Target: FAD-dependent oxidoreductase from Actinomycetes (possibly one domain of it), numbered sequentially: MVATGARLPAPWTGLVSGVRGEVLRLRSDDPPRRTVRGWVGGEAVYLVPRGDGRVVLGATSEAHAAPPVLTGGGTLRLLAAARAVWPALDRAELVEGTARDRPATADGLPLVGPSGVPGVVLAAGHYRHGVLLAPLTARLVADHLETGHVDPAVDPRRTTQGAP
Starting binder, a nanobody, also numbered sequentially: QVQLAETGGGLVQPGGARTLSCAASESISDLLGTGWYRQAPGKPRELVAEITSTGVITYGDSLKGRFTISRDNAANTVNLQMNNLAPEDTALYYCNAESFERAGLGDYWGQGTQVTVSS

The two are predicted to dock like this:
């Protein structure tokens, strides 16, 4: 079984791509007291209070081929959304920003099943929901190993044979 | 899923030192942040120290420079060196991990390790 983050080894390199998620850390004298989720200008945003005025602000979601970096445009969108949702954050200290890839497939569904290599089963591409999907992924892998069954929605071969 | 295991707690005399260690089941270099919190009886859990994925360190306001957080990426541990301990430092110390995938949904927490500073 091959289970990795946003990058798969050869020969499966192209089956999972990175979706860049950018996150900012702020320090505020007037933070939200609990997690706030919002939708601003078509962008989902969250504000997670960490205690002692610390706030995590995220996240952007952009498909890309290059390594993940924090971008000026992503930073601008996050800060604008934060100010709209919790105006007091306009005065917050910007402490740092970070970017990470999250694994994704072309259709957003995971790859669980045969790899095209005898003896190797793939379990990859659990964008944003990897922890929540882990019990289902384990069941799908076990079913495949015991019976040869592959759920068509998650078949790794579905992404290599897309429409011409 | 990240599992966290704390070690190093126990009974310490006032003025003493102790190092807490937190072993993680997944690479700590892939997490948004890792840290230590503590909770004394009847009090809210408070930040002791946090180190982010980029190496930015934050200490809780009440520590007076007596504590040092570090991480060992090779050993995959987050360590808290505590010096000049006082009875007020008696608490249950928790390891914490913040994941990129679960941001906004919750953190990972260890079971905690008790540090008791005798009076």
């Amino acid at each position: 079984m091959v289970a990795t983050g946003a990058r798969l080894p050869a020969p499966w390199t192209g089956l999972v791509s990175g979706v860049r998620g950018e996150v900012l850390r702020l320090r505020s004298d007037d933070p939200p007291r609990r997690t706030v989720r919002g939708w601003v200008g078509g962008e989902a945003v969250y504000l997670v209070p960490r205690g002692d005025g610390r706030v995590v602000l995220g996240a952007t979601s952009e498909a890309h081929a290059a390594p993940p970096v924090l971008t000026g445009g992503g930073t601008l969108r996050l800060l604008a959304a934060a100010r709209a949702v919790w105006p007091a954050l306009d005065r917050a200290e910007l402490v740092e920003g970070t970017a990470r890839d999250r694994p994704a497939t072309a259709d957003g569904l995971p790859l669980v099943g045969p790899s095209g290599v005898p003896g190797v089963v793939l379990a990859a591409g659990h964008y944003r929901h990897g922890v929540l999907l882990a019990p289902l992924t384990a069941r799908l892998v076990a079913d495949h190993l015991e019976t040869g069954h592959v759920d068509p929605a998650v078949d790794p071969r579905r992404t290599t044979q897309g429409a011409p | 899923q990240v599992q966290l295991a704390e070690t190093g707690g126990g009974l310490v005399q006032p003025g003493g030192a102790r190092t807490l260690s937190c072993a993680a089941s997944e690479s700590i270099s892939d997490l948004l942040g890792t840290g230590w919190y503590r909770q004394a009886p009847g009090k809210p859990r408070e930040l002791v120290a946090e180190i982010t994925s980029t190496g930015v360190i934050t200490y809780g306001d009440s520590l007076k420079g007596r504590f040092t957080i570090s991480r060992d990426n090779a050993a995959n541990t987050v360590n808290l060196q505590m010096n000049n301990l006082a009875p007020e430092d008696t608490a249950l110390y928790y390891c914490n991990a913040e994941s990129f995938e679960r941001a906004g949904l919750g953190d990972y927490w260890g079971q905690g390790t008790q540090v008791t500073v005798s009076s």

Every structure and binding effect below is computed, not measured, and would need an experiment to confirm it.

Sort V56I/E98A/F100Y/L105Y into one of three bins: stronger binder, weaker binder, or no change. V56 is in the binder's CDR2; the other three are in CDR3.

Result: Weaker binder, by prediction, so the starting design remains the current lead. There, E98 forms salt bridges with the target's R25 and R50, F100 packs against G21, V23, R100 and R102, and V56 rests on E96. The variant gets no reliable placement, so its new contacts can't be read. Losing the negative charge of E98 probably hurts beside two arginines, but four mutations arrive together and none can be singled out.

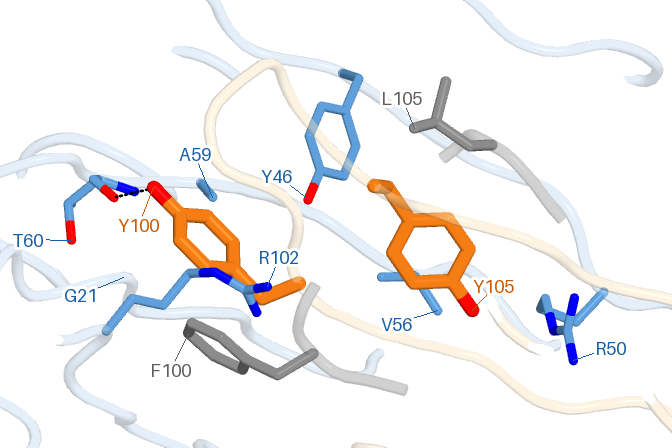
Close-up of F100Y and L105Y, with the old side chains in gray, the new ones in orange and target residues including G21, Y46 and R102 in blue. Here and below, any dashes link polar atoms that lie close in one sampled model; the description keeps to bonds found in a majority of the models.

If we swap in the S29G/S53Y/V56D/N96T variant, does the binder hold onto the target any differently? S29 is in CDR1, S53 and V56 in CDR2, and N96 at the start of CDR3.

Result: Yes, it is predicted to lose hold, and the current lead stands. Before the change, V56 packs on the target's E96 and N96 hydrogen-bonds to R50, while S29 and S53 make only slight contact. Afterward the model can't settle on a binding position. V56D puts a negative charge where the lead faces the negative E96, a likely source of repulsion, though the other three mutations may share the blame.

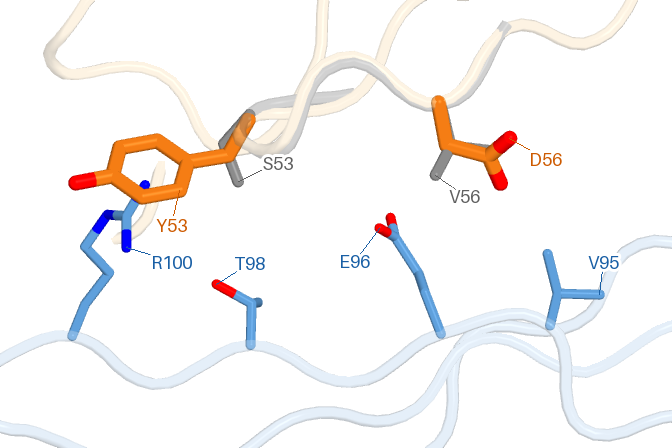
Close-up of S53Y and V56D, with the variant laid onto the earlier design's pose, near the target's V95, E96, T98 and R100.

Does S29D/L32Q/E50W/E98G weaken or strengthen binding to the target? The first two mutations are in CDR1, E50W is in CDR2 and E98G in CDR3.

Result: Weakens, and by a wide margin in the predictions; the current lead is unchanged. In it, E50 forms salt bridges with the target's R25 and R54, and E98 with R25 and R50. L32 adds a backbone hydrogen bond to R25. No trustworthy pose emerges for the variant. Two acids that face arginines are gone at once, which likely costs a good deal, but the set doesn't show how much each mutation matters.

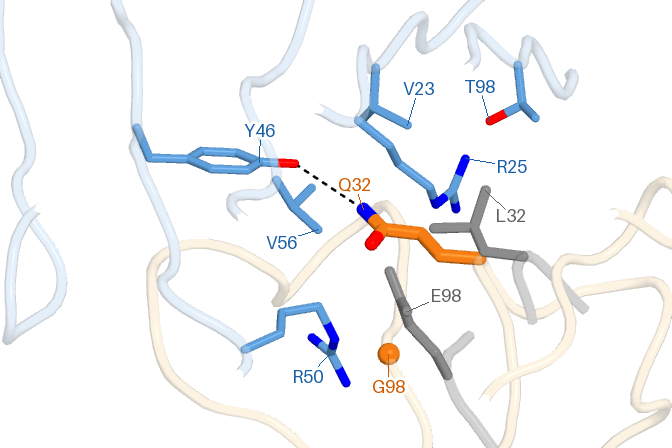
Close-up of L32Q and E98G, with target residues including R25, R50 and V56.

Assuming the E98H variant were built, would it beat the running best at binding the target? This is a single mutation, in CDR3.

Result: Probably not; it is predicted to fall far short, and the current lead stays. E98 bridges the target's R25 and R50 and also packs on R50. With histidine there, the model loses its confident placement. Histidine can't supply glutamate's negative charge, which is the likely reason. Because nothing else changes, the predicted loss belongs to this position.

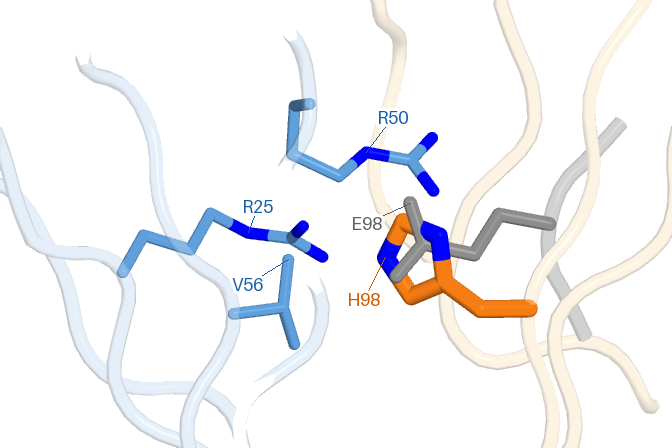
Close-up of E98H, with the target's R25, R50 and V56.

How would you describe the impact of T52Y/S53I on binding? Both residues are neighbors in CDR2.

Result: Negative, most likely, and strongly so; the current lead holds. T52 packs on the target's R25 and E96 and hydrogen-bonds to E96, while S53 only grazes T98 and R100. The variant has no dependable pose. Both replacements are much larger than the originals, so crowding is a fair guess, but the pair can't be separated.

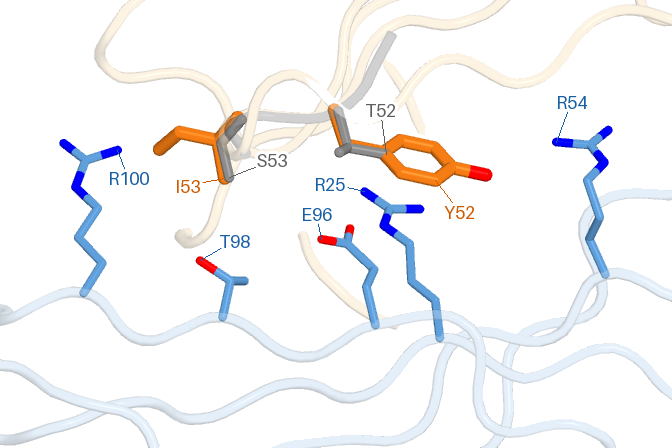
Close-up of T52Y and S53I, with target residues including R25, E96 and R100.

Sort F100L/R102I into one of three bins: stronger binder, weaker binder, or no change. Both mutations are in CDR3.

Result: Stronger binder, by prediction, and this variant becomes the current lead. Leucine at 100 still packs on the target's G21, R100 and R102, giving up only V23. Isoleucine at 102 still packs on V131, as the arginine did. Elsewhere, the binder's L47 no longer packs on R54, and N96 loses its hydrogen bond to R50. The listed contacts shrink rather than grow, so they don't explain the gain, and the two mutations share the credit.

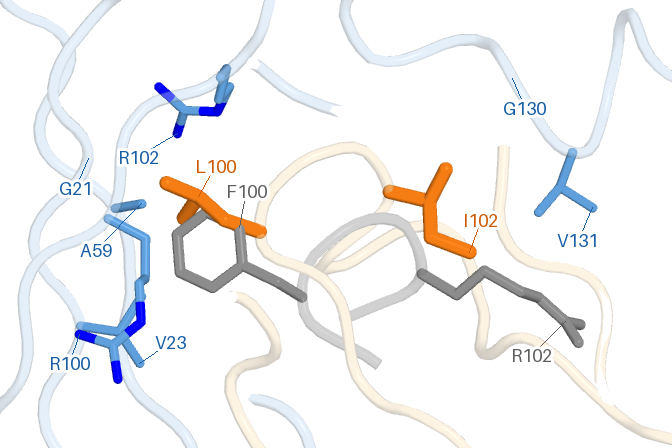
Close-up of F100L and R102I, with target residues including G21, R100, R102 and V131.

If we swap in the G33A/T54L/V56R/A103Y variant, built on the current lead, does the binder hold onto the target any differently? G33 is in CDR1, T54 and V56 in CDR2, and A103 in CDR3.

Result: Yes, it is predicted to hold on better, and all four mutations are carried forward. L54 trades a hydrogen bond to the target's E96 for packing on E96 and T98. R56 packs on V95 and E96, where its positive charge probably suits the glutamate. Y103 replaces packing on Y46 with a backbone hydrogen bond to it, and A33 barely changes its contact. The whole pose also shifts: the binder's E26 and D30 gain salt bridges with R128 and R100, while E50 loses one with R50. The gain therefore belongs to the set.

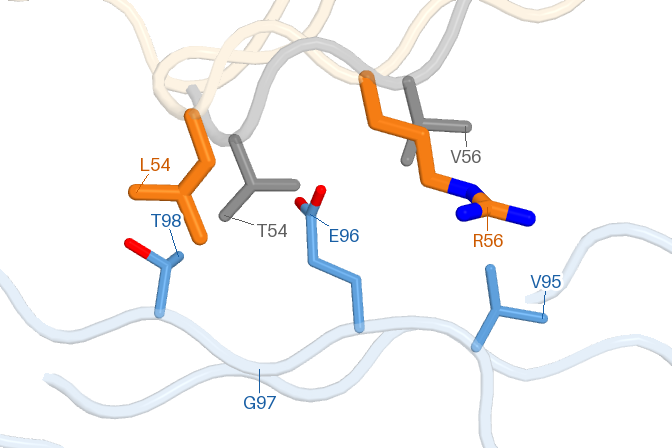
Close-up of T54L and V56R, with the target's V95, E96, G97 and T98.

Does L32T/N96G/S99L/Y103D weaken or strengthen binding to the target? L32 is in CDR1, the rest in CDR3.

Result: Neither; it's predicted to be steady, so the current lead stays. T32 keeps the backbone hydrogen bond to the target's R25 but loses packing on R100, which L99 now packs on instead. G96 gives up a hydrogen bond to R50. D103 forms a salt bridge with R128, just as the binder's E26 loses its own bridge to that arginine. Gains and losses seem to offset each other.

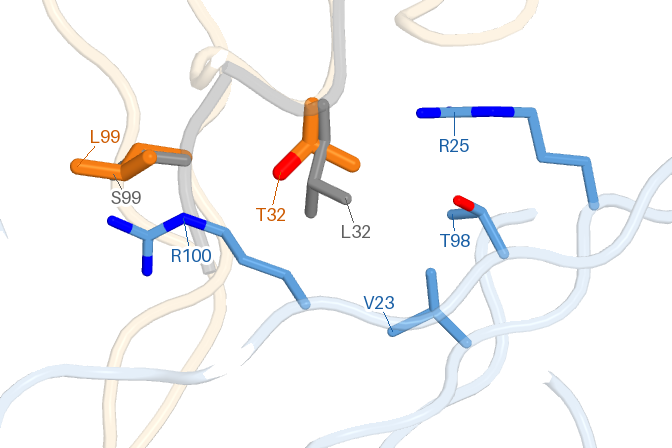
Close-up of L32T and S99L, with the old binder laid onto the new pose, near the target's V23, R25, T98 and R100.

Assuming the I28V/I102R variant were built, would it beat the running best at binding the target? I28 is in CDR1 and I102 in CDR3.

Result: Probably not; the prediction has them even, and the current lead stays. Position 28 has no steady target contact with either residue. At 102, isoleucine packs on the target's Y127, whereas arginine packs on T105 and A106, hydrogen-bonds to the backbone of A104 and makes a backbone hydrogen bond to the target's own R102. The binder's L105 stops packing on V56. The new polar contacts may simply repay what is lost.

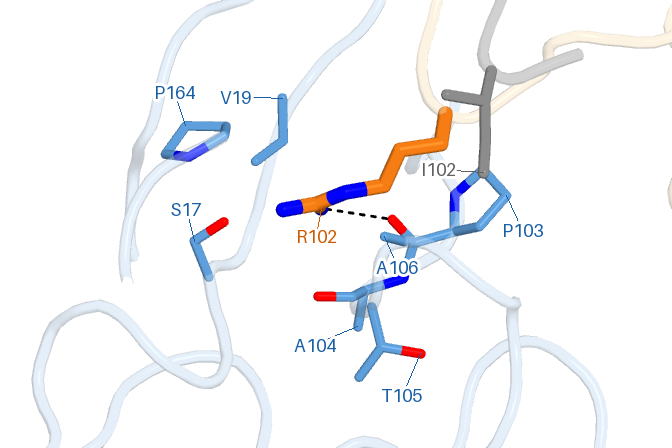
Close-up of I102R, with target residues including V19, A104, T105 and A106.

How would you describe the impact of T52S on binding? This is a single mutation in CDR2.

Result: Negligible, most likely, and the current lead stays. Threonine packs on the target's R25 and E96 and hydrogen-bonds to E96. Serine keeps that hydrogen bond but loses the packing. Serine is small and still has a hydroxyl, which probably explains why so little changes.

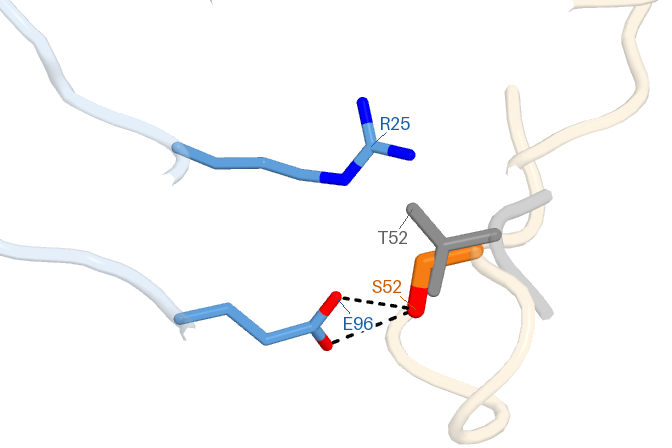
Close-up of T52S, with the target's R25 and E96.

Sort S29Q/L100E into one of three bins: stronger binder, weaker binder, or no change. S29 is in CDR1 and L100 in CDR3.

Result: No change, by prediction, so the current lead stays. Residue 29 bonds to the target's R100 through its backbone, and glutamine keeps that bond. L100 packs on G21 and R102 and makes backbone hydrogen bonds to Y127 and R128; E100 has a salt bridge with R102 instead. That new charge pairing plausibly makes up for the lost packing.

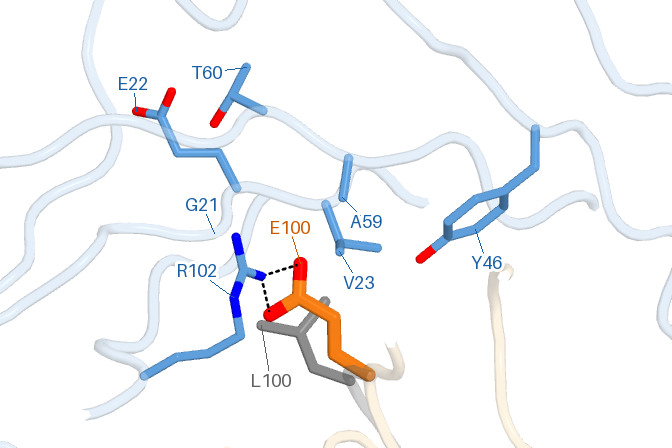
Close-up of L100E, with target residues including G21, Y46 and R102.

If we swap in the E26D/E98W/L100Y/I102W variant, does the binder hold onto the target any differently? E26 is in CDR1 and the others are in CDR3.

Result: Yes, it is predicted to lose hold badly, and the current lead stays. In the lead, E26 and E98 form salt bridges with the target's R128 and R25, L100 packs on G21 and R102, and I102 packs on Y127. The variant's position can't be modelled with confidence. E98W again removes a negative charge from an arginine-rich patch, a likely cost, but three large aromatics arrive together and their effects can't be untangled.

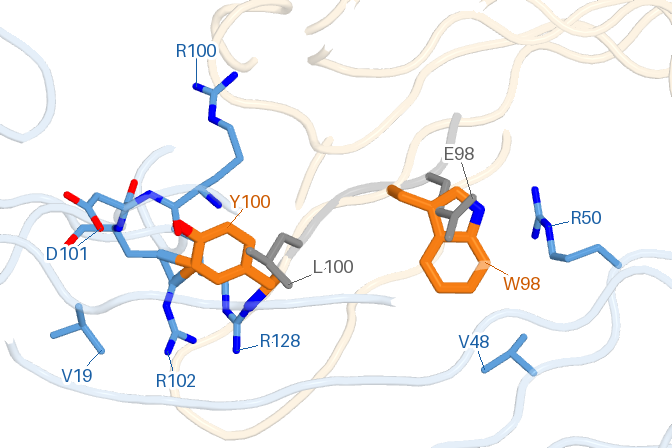
Close-up of L100Y and E98W, with target residues including R50, R102 and R128.

Does D30G/L31F/L100G/Y103S weaken or strengthen binding to the target? The first two mutations are in CDR1, the last two in CDR3.

Result: Weakens, by prediction, and the current lead stays. D30's salt bridge with the target's R100 gives way to a backbone hydrogen bond. G100 loses the packing on G21 and R102, S103 only grazes R37, and F31 only grazes R100. The pose moves, and E26 loses its bridge to R128. Glycine has no side chain to pack with, so L100G is a plausible contributor, though not a proven one.

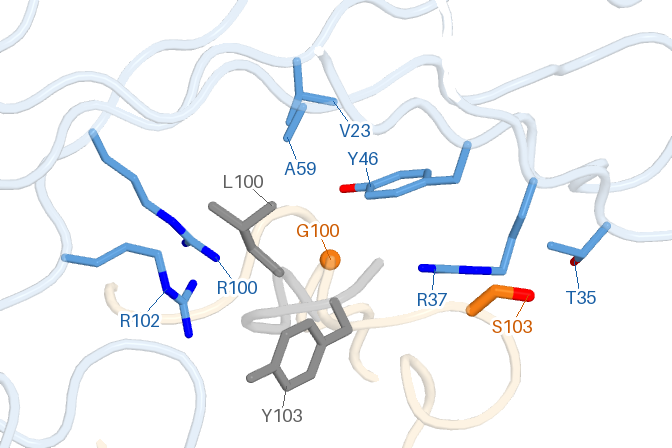
Close-up of L100G and Y103S, with target residues including R37, Y46 and R102.

Assuming the L31F variant were built, would it beat the running best at binding the target? It changes a single CDR1 residue.

Result: Most likely, yes; it is predicted to bind better and becomes the current lead. L31 has no steady target contact, and F31 merely brushes the target's R100. The binder's L100 even loses a backbone hydrogen bond to Y127. These contacts don't account for the gain. Since L31F helps alone, the previous variant's predicted loss more likely comes from its other mutations.

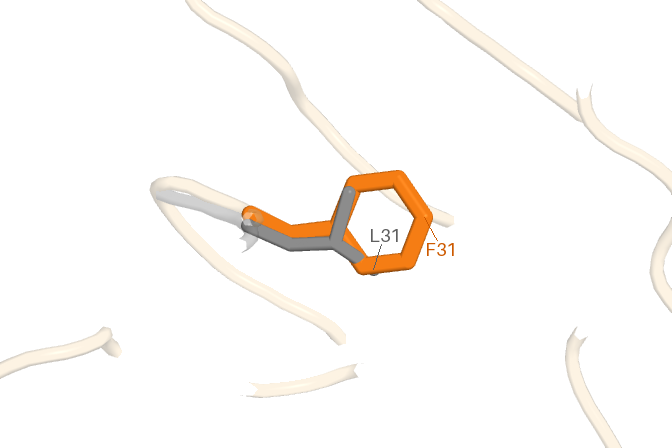
Close-up of L31F, with the old binder laid onto the new pose and no target residue close enough to be drawn.

How would you describe the impact of L100N on binding? This is a single mutation in CDR3.

Result: Negative, most likely, so the current lead stays. L100 packs on the target's G21, R100 and R102. N100 packs only on R102, although its side chain hydrogen-bonds to the backbone of G21 and R100. Asparagine is polar and offers less greasy surface, and unlike the glutamate tried here earlier it brings no charge to pair with arginine.

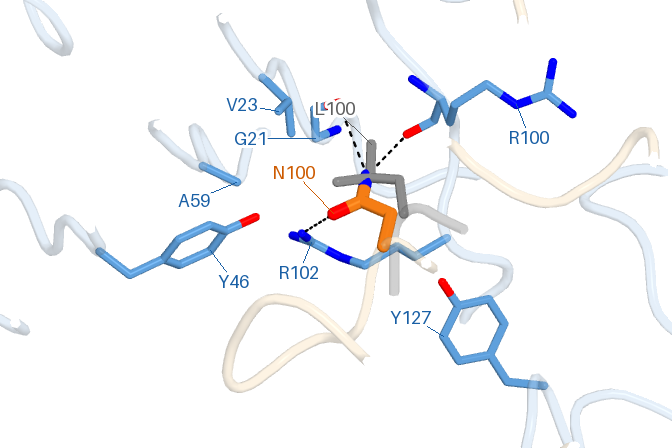
Close-up of L100N, with target residues including G21, R100 and R102.

Sort L32A/T52D/T58R/D107G into one of three bins: stronger binder, weaker binder, or no change. L32 is in CDR1, T52 and T58 are in CDR2, and D107 is at the end of CDR3.

Result: Weaker binder, with a large predicted drop; the current lead stays. In it, L32 packs on the target's R100, T52 hydrogen-bonds to E96, and D107 forms a salt bridge with R50, while T58 has no steady contact. The variant yields no pose worth reading. T52D sets a negative charge near E96 and D107G removes one from beside R50; either could hurt, but the set doesn't separate them.

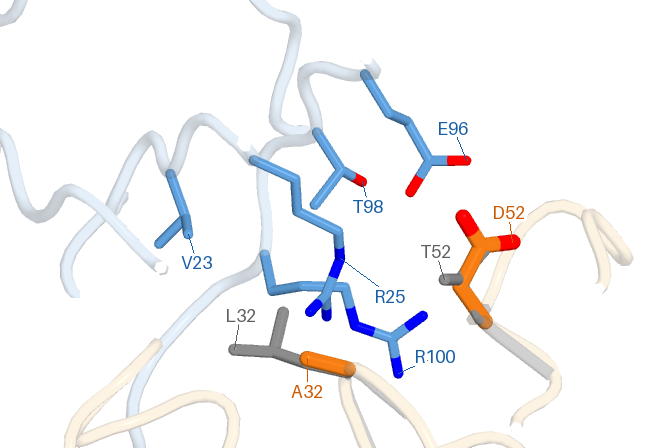
Close-up of T52D and L32A, with the variant laid onto the earlier design's pose, near target residues including R25, E96 and R100.

If we swap in the I102R variant, does the binder hold onto the target any differently? This CDR3 mutation is now tried alone on the current lead.

Result: Not really; the prediction is about the same as before, and the current lead stays. I102 packs on the target's R102. The binder's new arginine packs on Y127 instead and makes a backbone hydrogen bond to it. One modest contact seems to replace another.

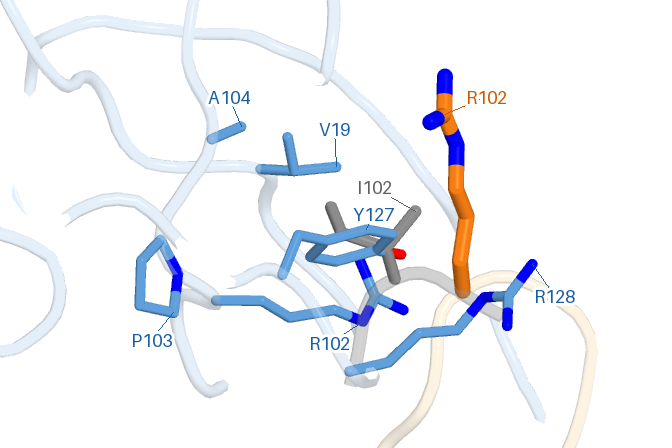
Close-up of I102R, with target residues including R102, A104 and Y127.

Does S29A weaken or strengthen binding to the target? This is a single mutation in CDR1.

Result: Neither; it's predicted to be steady, and the current lead stays. S29 reaches the target's R100 through a backbone hydrogen bond, and alanine keeps it. D30 gains a backbone hydrogen bond to R128, with no clear benefit. The serine side chain probably matters little here.

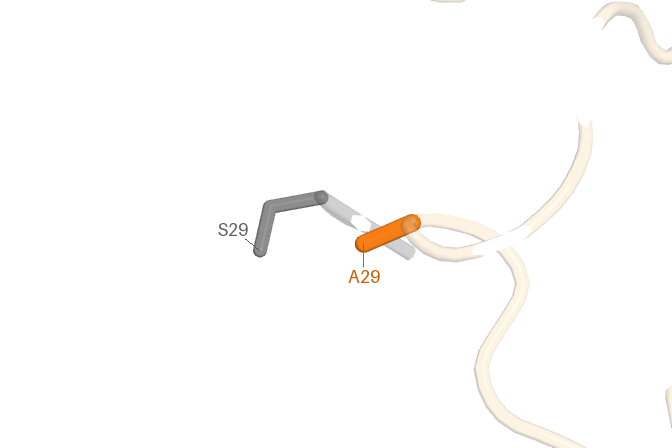
Close-up of S29A, with no target residue close enough to be drawn.

The overall best is therefore the L31F variant, which carries L31F/G33A/T54L/V56R/F100L/R102I/A103Y relative to the start and is predicted to bind far better than it.

Final binder: QVQLAETGGGLVQPGGARTLSCAASESISDFLATGWYRQAPGKPRELVAEITSLGRITYGDSLKGRFTISRDNAANTVNLQMNNLAPEDTALYYCNAESLEIYGLGDYWGQGTQVTVSS

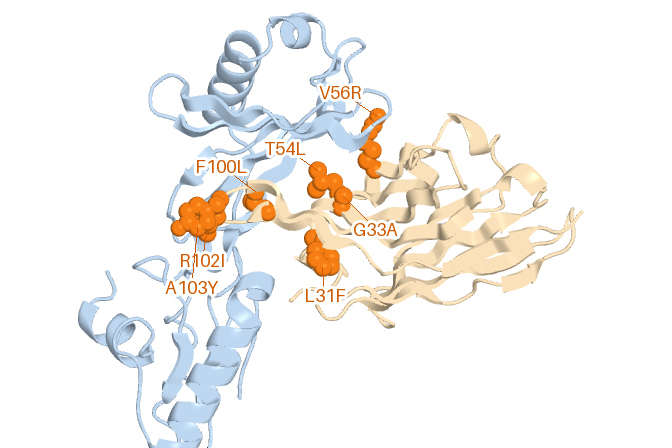
The whole final complex, with the target in pale blue, the binder in pale orange and the side chains that differ from the start as orange spheres.

What does this target want from a binder? Above all, the predictions favor negative charge facing its arginines. E98 is the clearest case: every replacement tried is predicted to weaken binding, and E98H does so alone. E50 and D107 also pair with arginines in the final model, at R54 and R50, but they are replaced only within larger sets, so their importance is less certain.

Near the target's E96, the predictions favor a small hydroxyl residue at 52, where serine matches threonine. L54 and R56 also pack here, though their benefit is known only as part of a set. Added negative charge or bulk in this area appears only in losing sets, so both are best avoided.

At 100, leucine's greasy packing on G21, R100 and R102 serves well. Glutamate seems tolerable, while asparagine is predicted to be worse. Phenylalanine at 31 helps for reasons the contacts don't reveal. Positions 29 and 102 look forgiving: alanine works at 29, and isoleucine and arginine are about equal at 102. These are better places to vary the binder than the acids that face the arginines.